# Nanobody mutants against a RelE/ParE family toxin

The target is a type II toxin-antitoxin system RelE/ParE family toxin from Fastidiosibacteraceae.

Target sequence: MRNYKIKKFASESKHISDADLKETLNYFASLDDLGKQRYSLGGSLYKLKVATDNKGKSGSSRTIIVFSDGVVCYWVHCFKKNEKENFTKRELVDFKKLSSILLSLSDSDVQTLIADKKLFEVI

Starting nanobody, numbered sequentially along the chain: QVQLVETGGGLVQPGGSLRLSCAASGFNFRLSIPGWARQVPGKGLEWVSYIILINITDYQDSVKGRFTISRDNAKSTVYLQMNSLKPEDTAVYYCATNDDIGEFGEVMDSWGQGTQVTVSS

Co-folded model of the target and the binder:
Amino acid sequence: MRNYKIKKFASESKHISDADLKETLNYFASLDDLGKQRYSLGGSLYKLKVATDNKGKSGSSRTIIVFSDGVVCYWVHCFKKNEKENFTKRELVDFKKLSSILLSLSDSDVQTLIADKKLFEVI
Amino acid sequence: QVQLVETGGGLVQPGGSLRLSCAASGFNFRLSIPGWARQVPGKGLEWVSYIILINITDYQDSVKGRFTISRDNAKSTVYLQMNSLKPEDTAVYYCATNDDIGEFGEVMDSWGQGTQVTVSS
Repeated sequence: MRNYKIKKFASESKHISDADLKETLNYFASLDDLGKQRYSLGGSLYKLKVATDNKGKSGSSRTIIVFSDGVVCYWVHCFKKNEKENFTKRELVDFKKLSSILLSLSDSDVQTLIADKKLFEVI
Repeated sequence: QVQLVETGGGLVQPGGSLRLSCAASGFNFRLSIPGWARQVPGKGLEWVSYIILINITDYQDSVKGRFTISRDNAKSTVYLQMNSLKPEDTAVYYCATNDDIGEFGEVMDSWGQGTQVTVSS
């Protein structure tokens, strides 16, 4: 399954390793449909908690992903648990627009965005 | 290098129409989020509209139903059709784009030089 982060997420998530992102995604992807639905925001959007270890201190970040099972994951937003838990109607509309963009990308589009440093592969 | 060139501004009477065009070059237009902003005399810069892909659009409330944004990816051009123009629509109109996926509306990386639209009797 292809795994990417958009430029905005990369800027927001400097405290999160790619290994932590991959571990979280592997767990989420292993859930059955009912298990995945518990994290759903609708429209292929999911809210996931990523556990982090920052200088020996445990912590977590909230993330928003665009996910197509067995195909691709895009990490699109990162925020702390002590920040806003609920999105406004406008914010959710904007994430759904972003989902539409990302799910429409061809492999060639993805490579163009990576070359332009607008998209980054999670390694 | 990124270039955005607006055309189609001018003087028009209230109730009239204008169509603005913005020719873009120097970046991947199809994967960008182009839009329009305006500098109203005595007010700050305000967003007018933007377009995602072919048909996902958004508009400032004051222009909804009167203005229509569209794009032609083959020509790397974004348009703003402005109908039922009012004196309060008088402004310098800027074409702008954001090529960072996930940043809509208010954050733009590149701007044109602007075209004057004047709505007056």

All structures and outcomes below are model predictions, and none has been checked by experiment.

## I52Y

The I52Y mutant is predicted to bind more strongly than the starting design, which has no reliable docked position. In CDR2, Y52 rests against target I101, and its broad ring plausibly gives that hydrophobic helix residue a surface to settle on. This mutant becomes the incumbent.

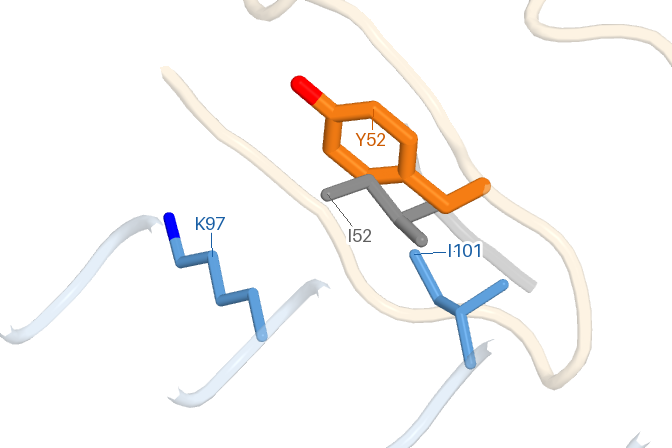
I52Y beside target K97 and I101, with the old side chain in gray, the new one in orange and target residues in blue. In every panel, a dashed line is a polar contact in that particular model; some don't hold up in repeat predictions, and the text doesn't count them.

## I101P/G102L

On this prediction, I101P/G102L makes binding much stronger. In CDR3, P101 keeps the isoleucine's contact with target L113 but gives up target L102. Binder G102 only grazes the target, whereas the new leucine packs against target I6, L98 and L102, and binder F104 gains contacts with target K97 and I101. The leucine probably fills a hydrophobic patch while proline stiffens the loop, although their contributions cannot be separated. Both mutations are carried forward.

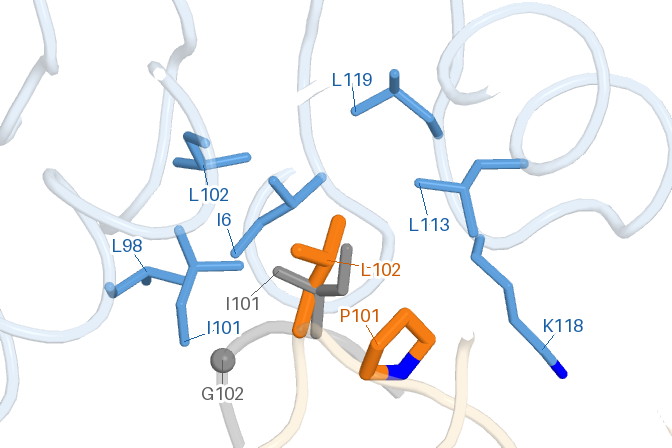
I101P/G102L among target I6, L98, L102 and L113.

## N28G

The N28G mutant is expected to bind about as well as the incumbent. N28 in CDR1 only brushes target T112, and glycine makes no lasting contact, so little appears to depend on this side chain. N28 stays.

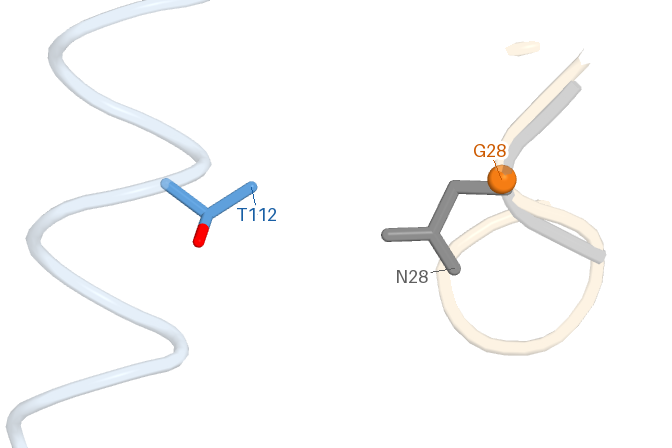
N28G near target T112.

## L31H/L53F

With L31H/L53F, the binder is predicted to hold the target far less strongly. H31 in CDR1 keeps the leucine's contact with target T112 and adds a hydrogen bond to target D109. F53 in CDR2 extends from target I101 to L105 and D109. However, binder I56 leaves target I101, and binder T57 loses its backbone hydrogen bond to target K97. The rings may displace CDR2 despite their added contacts. Neither is kept.

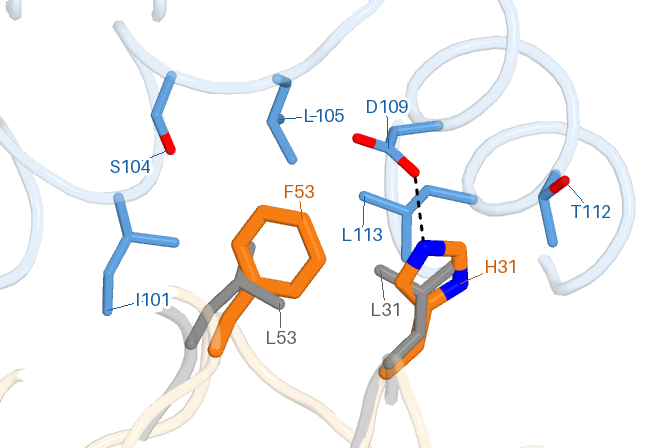
L31H/L53F with target I101, L105, D109 and T112.

## R30Y/L102F

The predicted consequence of R30Y/L102F is a loss of binding. In CDR1, tyrosine replaces the R30 salt bridge to target D109 with a hydrogen bond and packing. F102 keeps the leucine's partners and also reaches target I101, L105 and L113, while the T57 hydrogen bond disappears. Either the missing charge pair or crowding by the larger ring could be responsible. The incumbent stands.

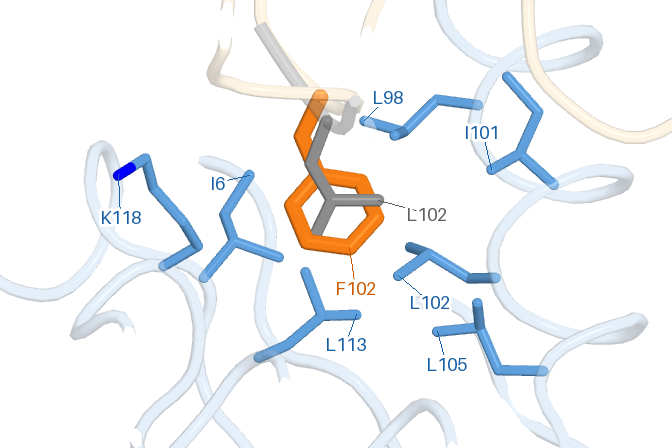
L102F among target I6, L98, I101, L102, L105 and L113.

## L53V/I56T

The computed effect of L53V/I56T on binding is strongly unfavorable. Both CDR2 side chains shrink: V53 hardly reaches target I101, and the polar T56 keeps neither of the isoleucine's contacts with target K97 and I101. Binder I54 also leaves target S104. The loop seems to need enough nonpolar bulk to cover this helix, and the mutant is discarded.

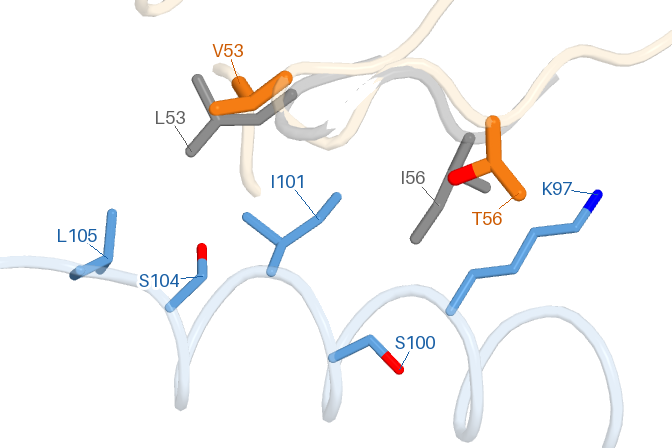
L53V/I56T along target K97, S100, I101 and S104.

## R30H/D100Q

Overall, the R30H/D100Q mutant is predicted to bind far more weakly. H30 forms a hydrogen bond with target D109 in place of the arginine's salt bridge. In CDR3, D100 packs against target K118, but the longer Q100 only skims it and target K7. Binder D99 trades its salt bridge to K118 for a backbone hydrogen bond. Weakened charge pairing in both loops is a plausible cause, and the incumbent is unchanged.

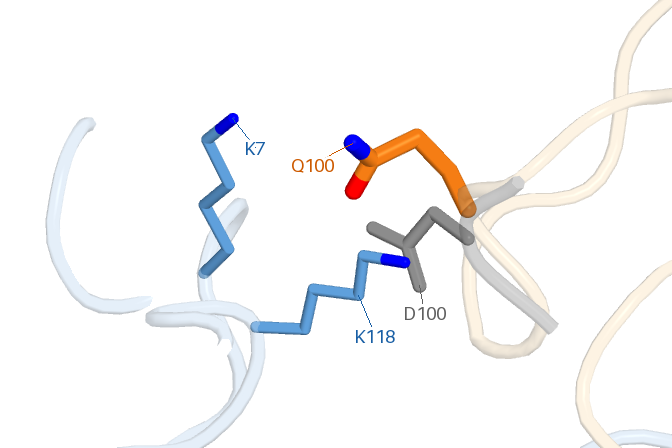
D100Q near target K7 and K118.

## D100N/F104I

According to the model, D100N/F104I strengthens binding. N100 preserves the aspartate's shape and its packing on target K118, and binder D99 gains a backbone hydrogen bond to that lysine. I104 retains the phenylalanine's contacts with target D94, L98 and I101 but not K97. In CDR2, I56 leaves target I101 and T57 loses its hydrogen bond. CDR3 may sit better with this pair, though neither mutation can be credited alone. This mutant is the new incumbent.

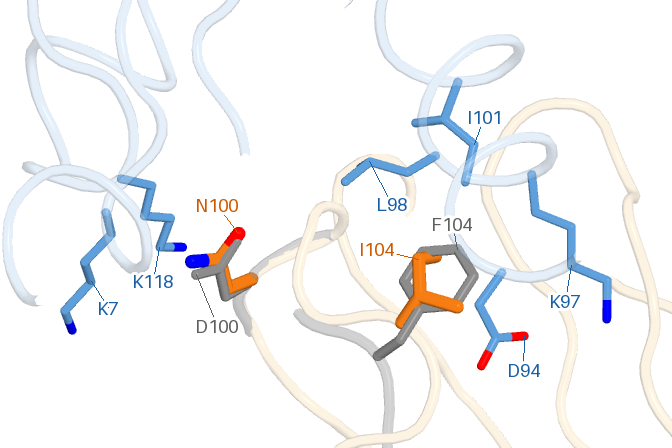
D100N/F104I with target D94, K97, L98, I101 and K118.

## L31A/I54G

The L31A/I54G mutant is expected to bind much worse than the incumbent. Unlike L31, alanine makes only glancing contact with target T112. In CDR2, I54 lies on target S100 and S104, whereas glycine scarcely meets S104. Binder L53 also leaves target I101, and the D99 hydrogen bond is lost. New contacts from binder Y52 and I56 apparently cannot replace the missing nonpolar surface. Both mutations are dropped.

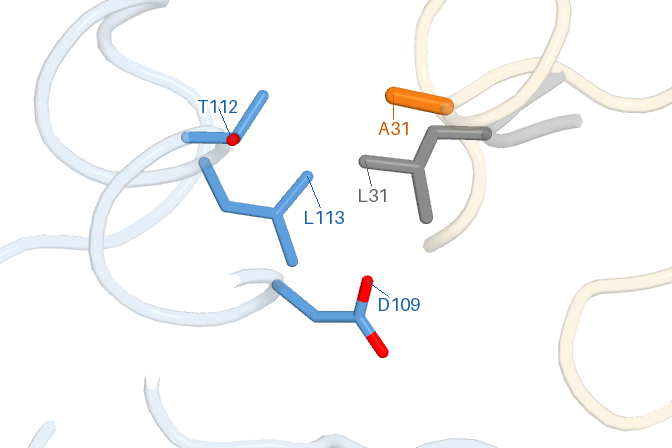
L31A near target D109, T112 and L113.

## D99I

Carrying D99I, the binder is predicted to bind about as strongly as before. This CDR3 position hydrogen-bonds to target K118 through its backbone, which isoleucine does equally well, and that probably explains the tolerance. Binder I104 loses contact with target I101 at no evident cost. D99 is retained.

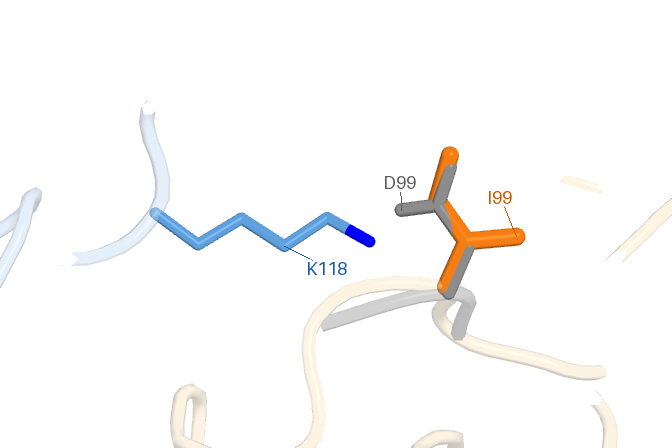
D99I beside target K118.

## E103Y/I104R

For E103Y/I104R, the modelled result is a loss of binding. E103 in CDR3 lies at the fringe of target K7, and tyrosine finds no stable partner. R104 forms a salt bridge with target D94 but abandons the isoleucine's packing on target L98 and I101, and the D99 hydrogen bond is lost. The charge pair seems a poor exchange for hydrophobic contact, although E103Y may contribute. The incumbent stays.

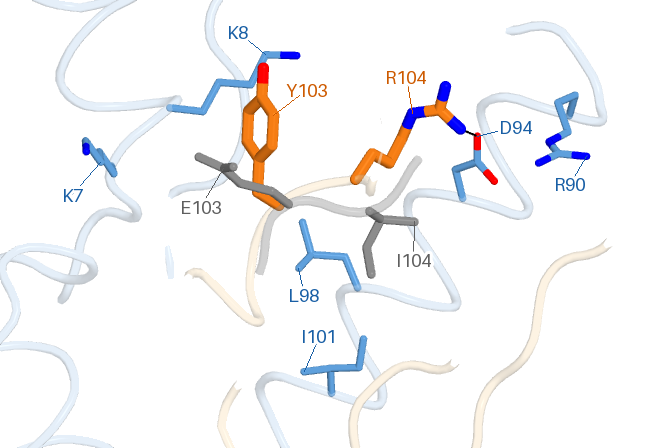
E103Y/I104R with target K7, D94, L98 and I101.

## N28H

The predicted effect of N28H on binding is neutral. Like asparagine, histidine only grazes target T112. Binder L31 gains contact with target D109 and binder D58 pairs with target R90, without clear benefit. Together with N28G, this suggests that position 28 is peripheral. The mutation is not adopted.

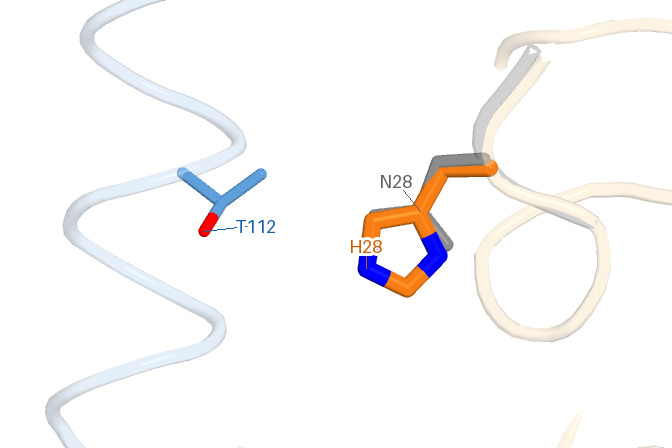
N28H near target T112.

## L31F/I104R

On balance, the L31F/I104R mutant is predicted to bind more weakly. F31 extends the leucine's contact from target T112 to D109 and L113, and binder E106 gains a salt bridge to target R90. R104 again pairs with target D94 while leaving L98 and I101, and the D99 hydrogen bond again disappears. The repetition points toward arginine as the liability, without isolating it. Neither mutation is carried forward.

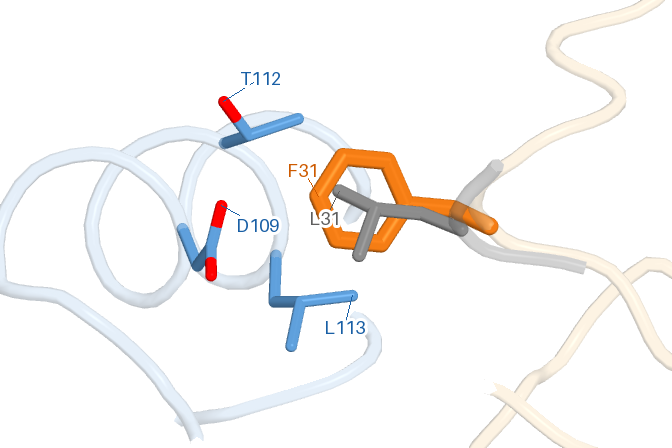
L31F with target D109, T112 and L113.

## N100Q/I104R

By this calculation, N100Q/I104R makes binding far weaker. Q100 replaces the asparagine's packing on target K118 with marginal contacts to K7 and K118. R104 loses the hydrophobic contacts of I104 and this time hardly reaches target D94. CDR3 thus appears to loosen at two points, and glutamine's extra methylene may fit poorly, as in R30H/D100Q. The incumbent is retained.

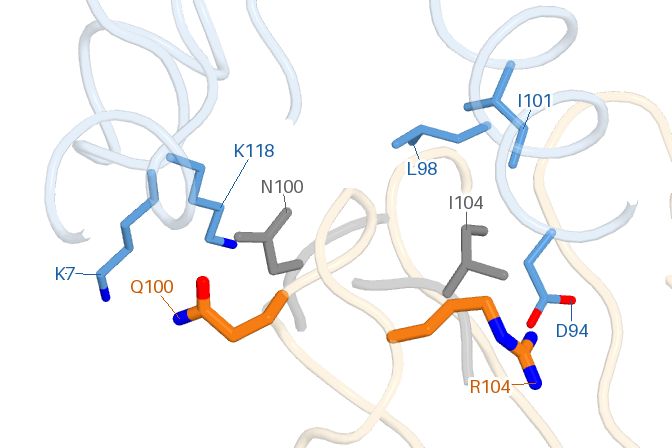
N100Q/I104R with target K7, D94, L98, I101 and K118.

## D99S

The D99S mutant is expected to bind much as the incumbent does. Serine preserves the backbone hydrogen bond to target K118, while binder I104 again slips off target I101. Acidic, hydrophobic and small polar residues all serve here, suggesting that the side chain matters little. D99 stays.

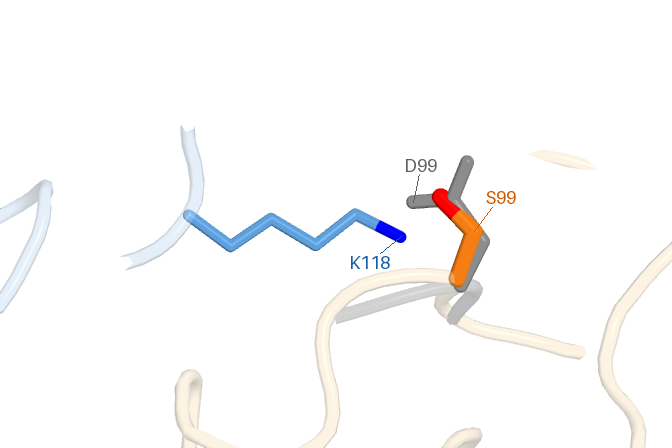
D99S beside target K118.

## I56L/I104V

With I56L/I104V, predicted binding is essentially unchanged. L56 packs against target K97 as isoleucine does. The shorter V104 keeps target D94 and L98 but no longer reaches I101, and binder L102 gains contact with target L113. Both mutations preserve aliphatic character, which likely accounts for the tolerance. The incumbent is not replaced.

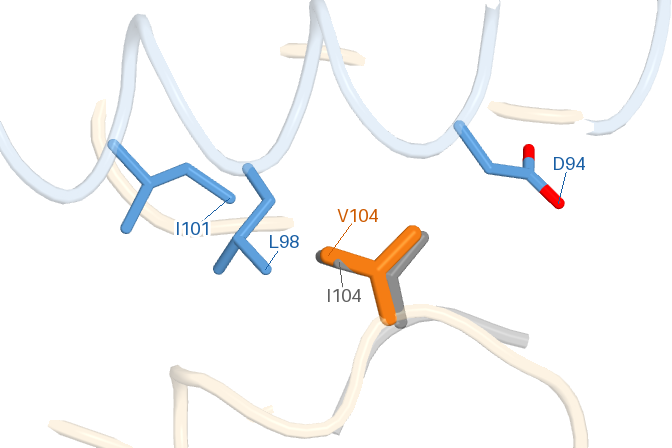
I104V with target D94, L98 and I101.

## N100I

The computed consequence of N100I is a large loss of binding. Isoleucine contacts target I101 instead of the asparagine's partner, K118. Its CDR3 neighbors also shift: D99 loses its hydrogen bond to K118, P101 leaves target L113, and I104 leaves target I101. This single mutation suggests that a short polar side chain at position 100 helps hold the loop in place. N100 is kept.

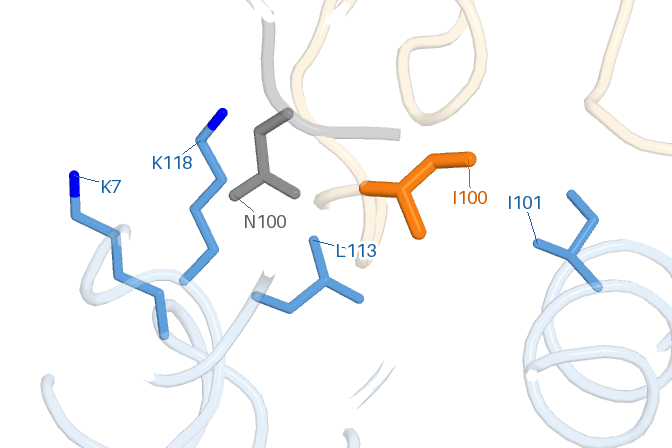
N100I among target K7, I101, L113 and K118.

## The resulting design

The best design overall carries I52Y/D100N/I101P/G102L/F104I. It is predicted to bind far better than the starting nanobody, with a confidently modelled interface.

Final sequence: QVQLVETGGGLVQPGGSLRLSCAASGFNFRLSIPGWARQVPGKGLEWVSYIYLINITDYQDSVKGRFTISRDNAKSTVYLQMNSLKPEDTAVYYCATNDNPLEIGEVMDSWGQGTQVTVSS

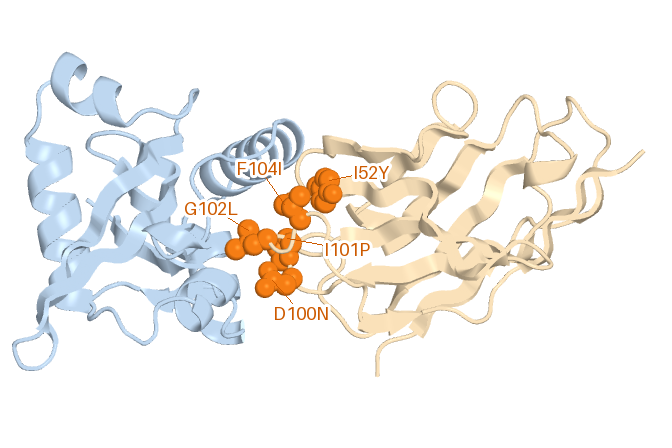
The final complex, with the target in pale blue, the binder in pale orange and side chains that differ from the start as orange spheres.

## What the target asks of a binder

The predictions favor nonpolar coverage of the target helix spanning D94 to S104 and the neighboring I6 and L113. In CDR3, binder P101 meets target L113, and binder L102 covers target I6, L98 and L102. Position 104 suits an aliphatic residue, isoleucine or apparently valine, against target L98. In CDR2, Y52 and L53 cover target I101, I54 lies on target S100 and S104, and isoleucine or leucine at 56 meets target K97. In CDR1, L31 rests on target T112.

Polar contacts surround this core. The predictions favor a short polar residue, asparagine, at binder position 100 beside target K118, and keeping R30 against target D109. Binder D58 and E106 pair with target K97 and K8, though neither was mutated and D58 also lies near the like-charged target D94. Positions 28 and 99 tolerate varied side chains.

The clearest mutation to avoid is N100I. The evidence against glutamine at 100, arginine at 104, replacing R30, shrinking 31, 53, 54 or 56, and placing rings at 31, 53 or 102 comes from double mutants and is less certain. Added contacts alone do not reliably improve predicted binding.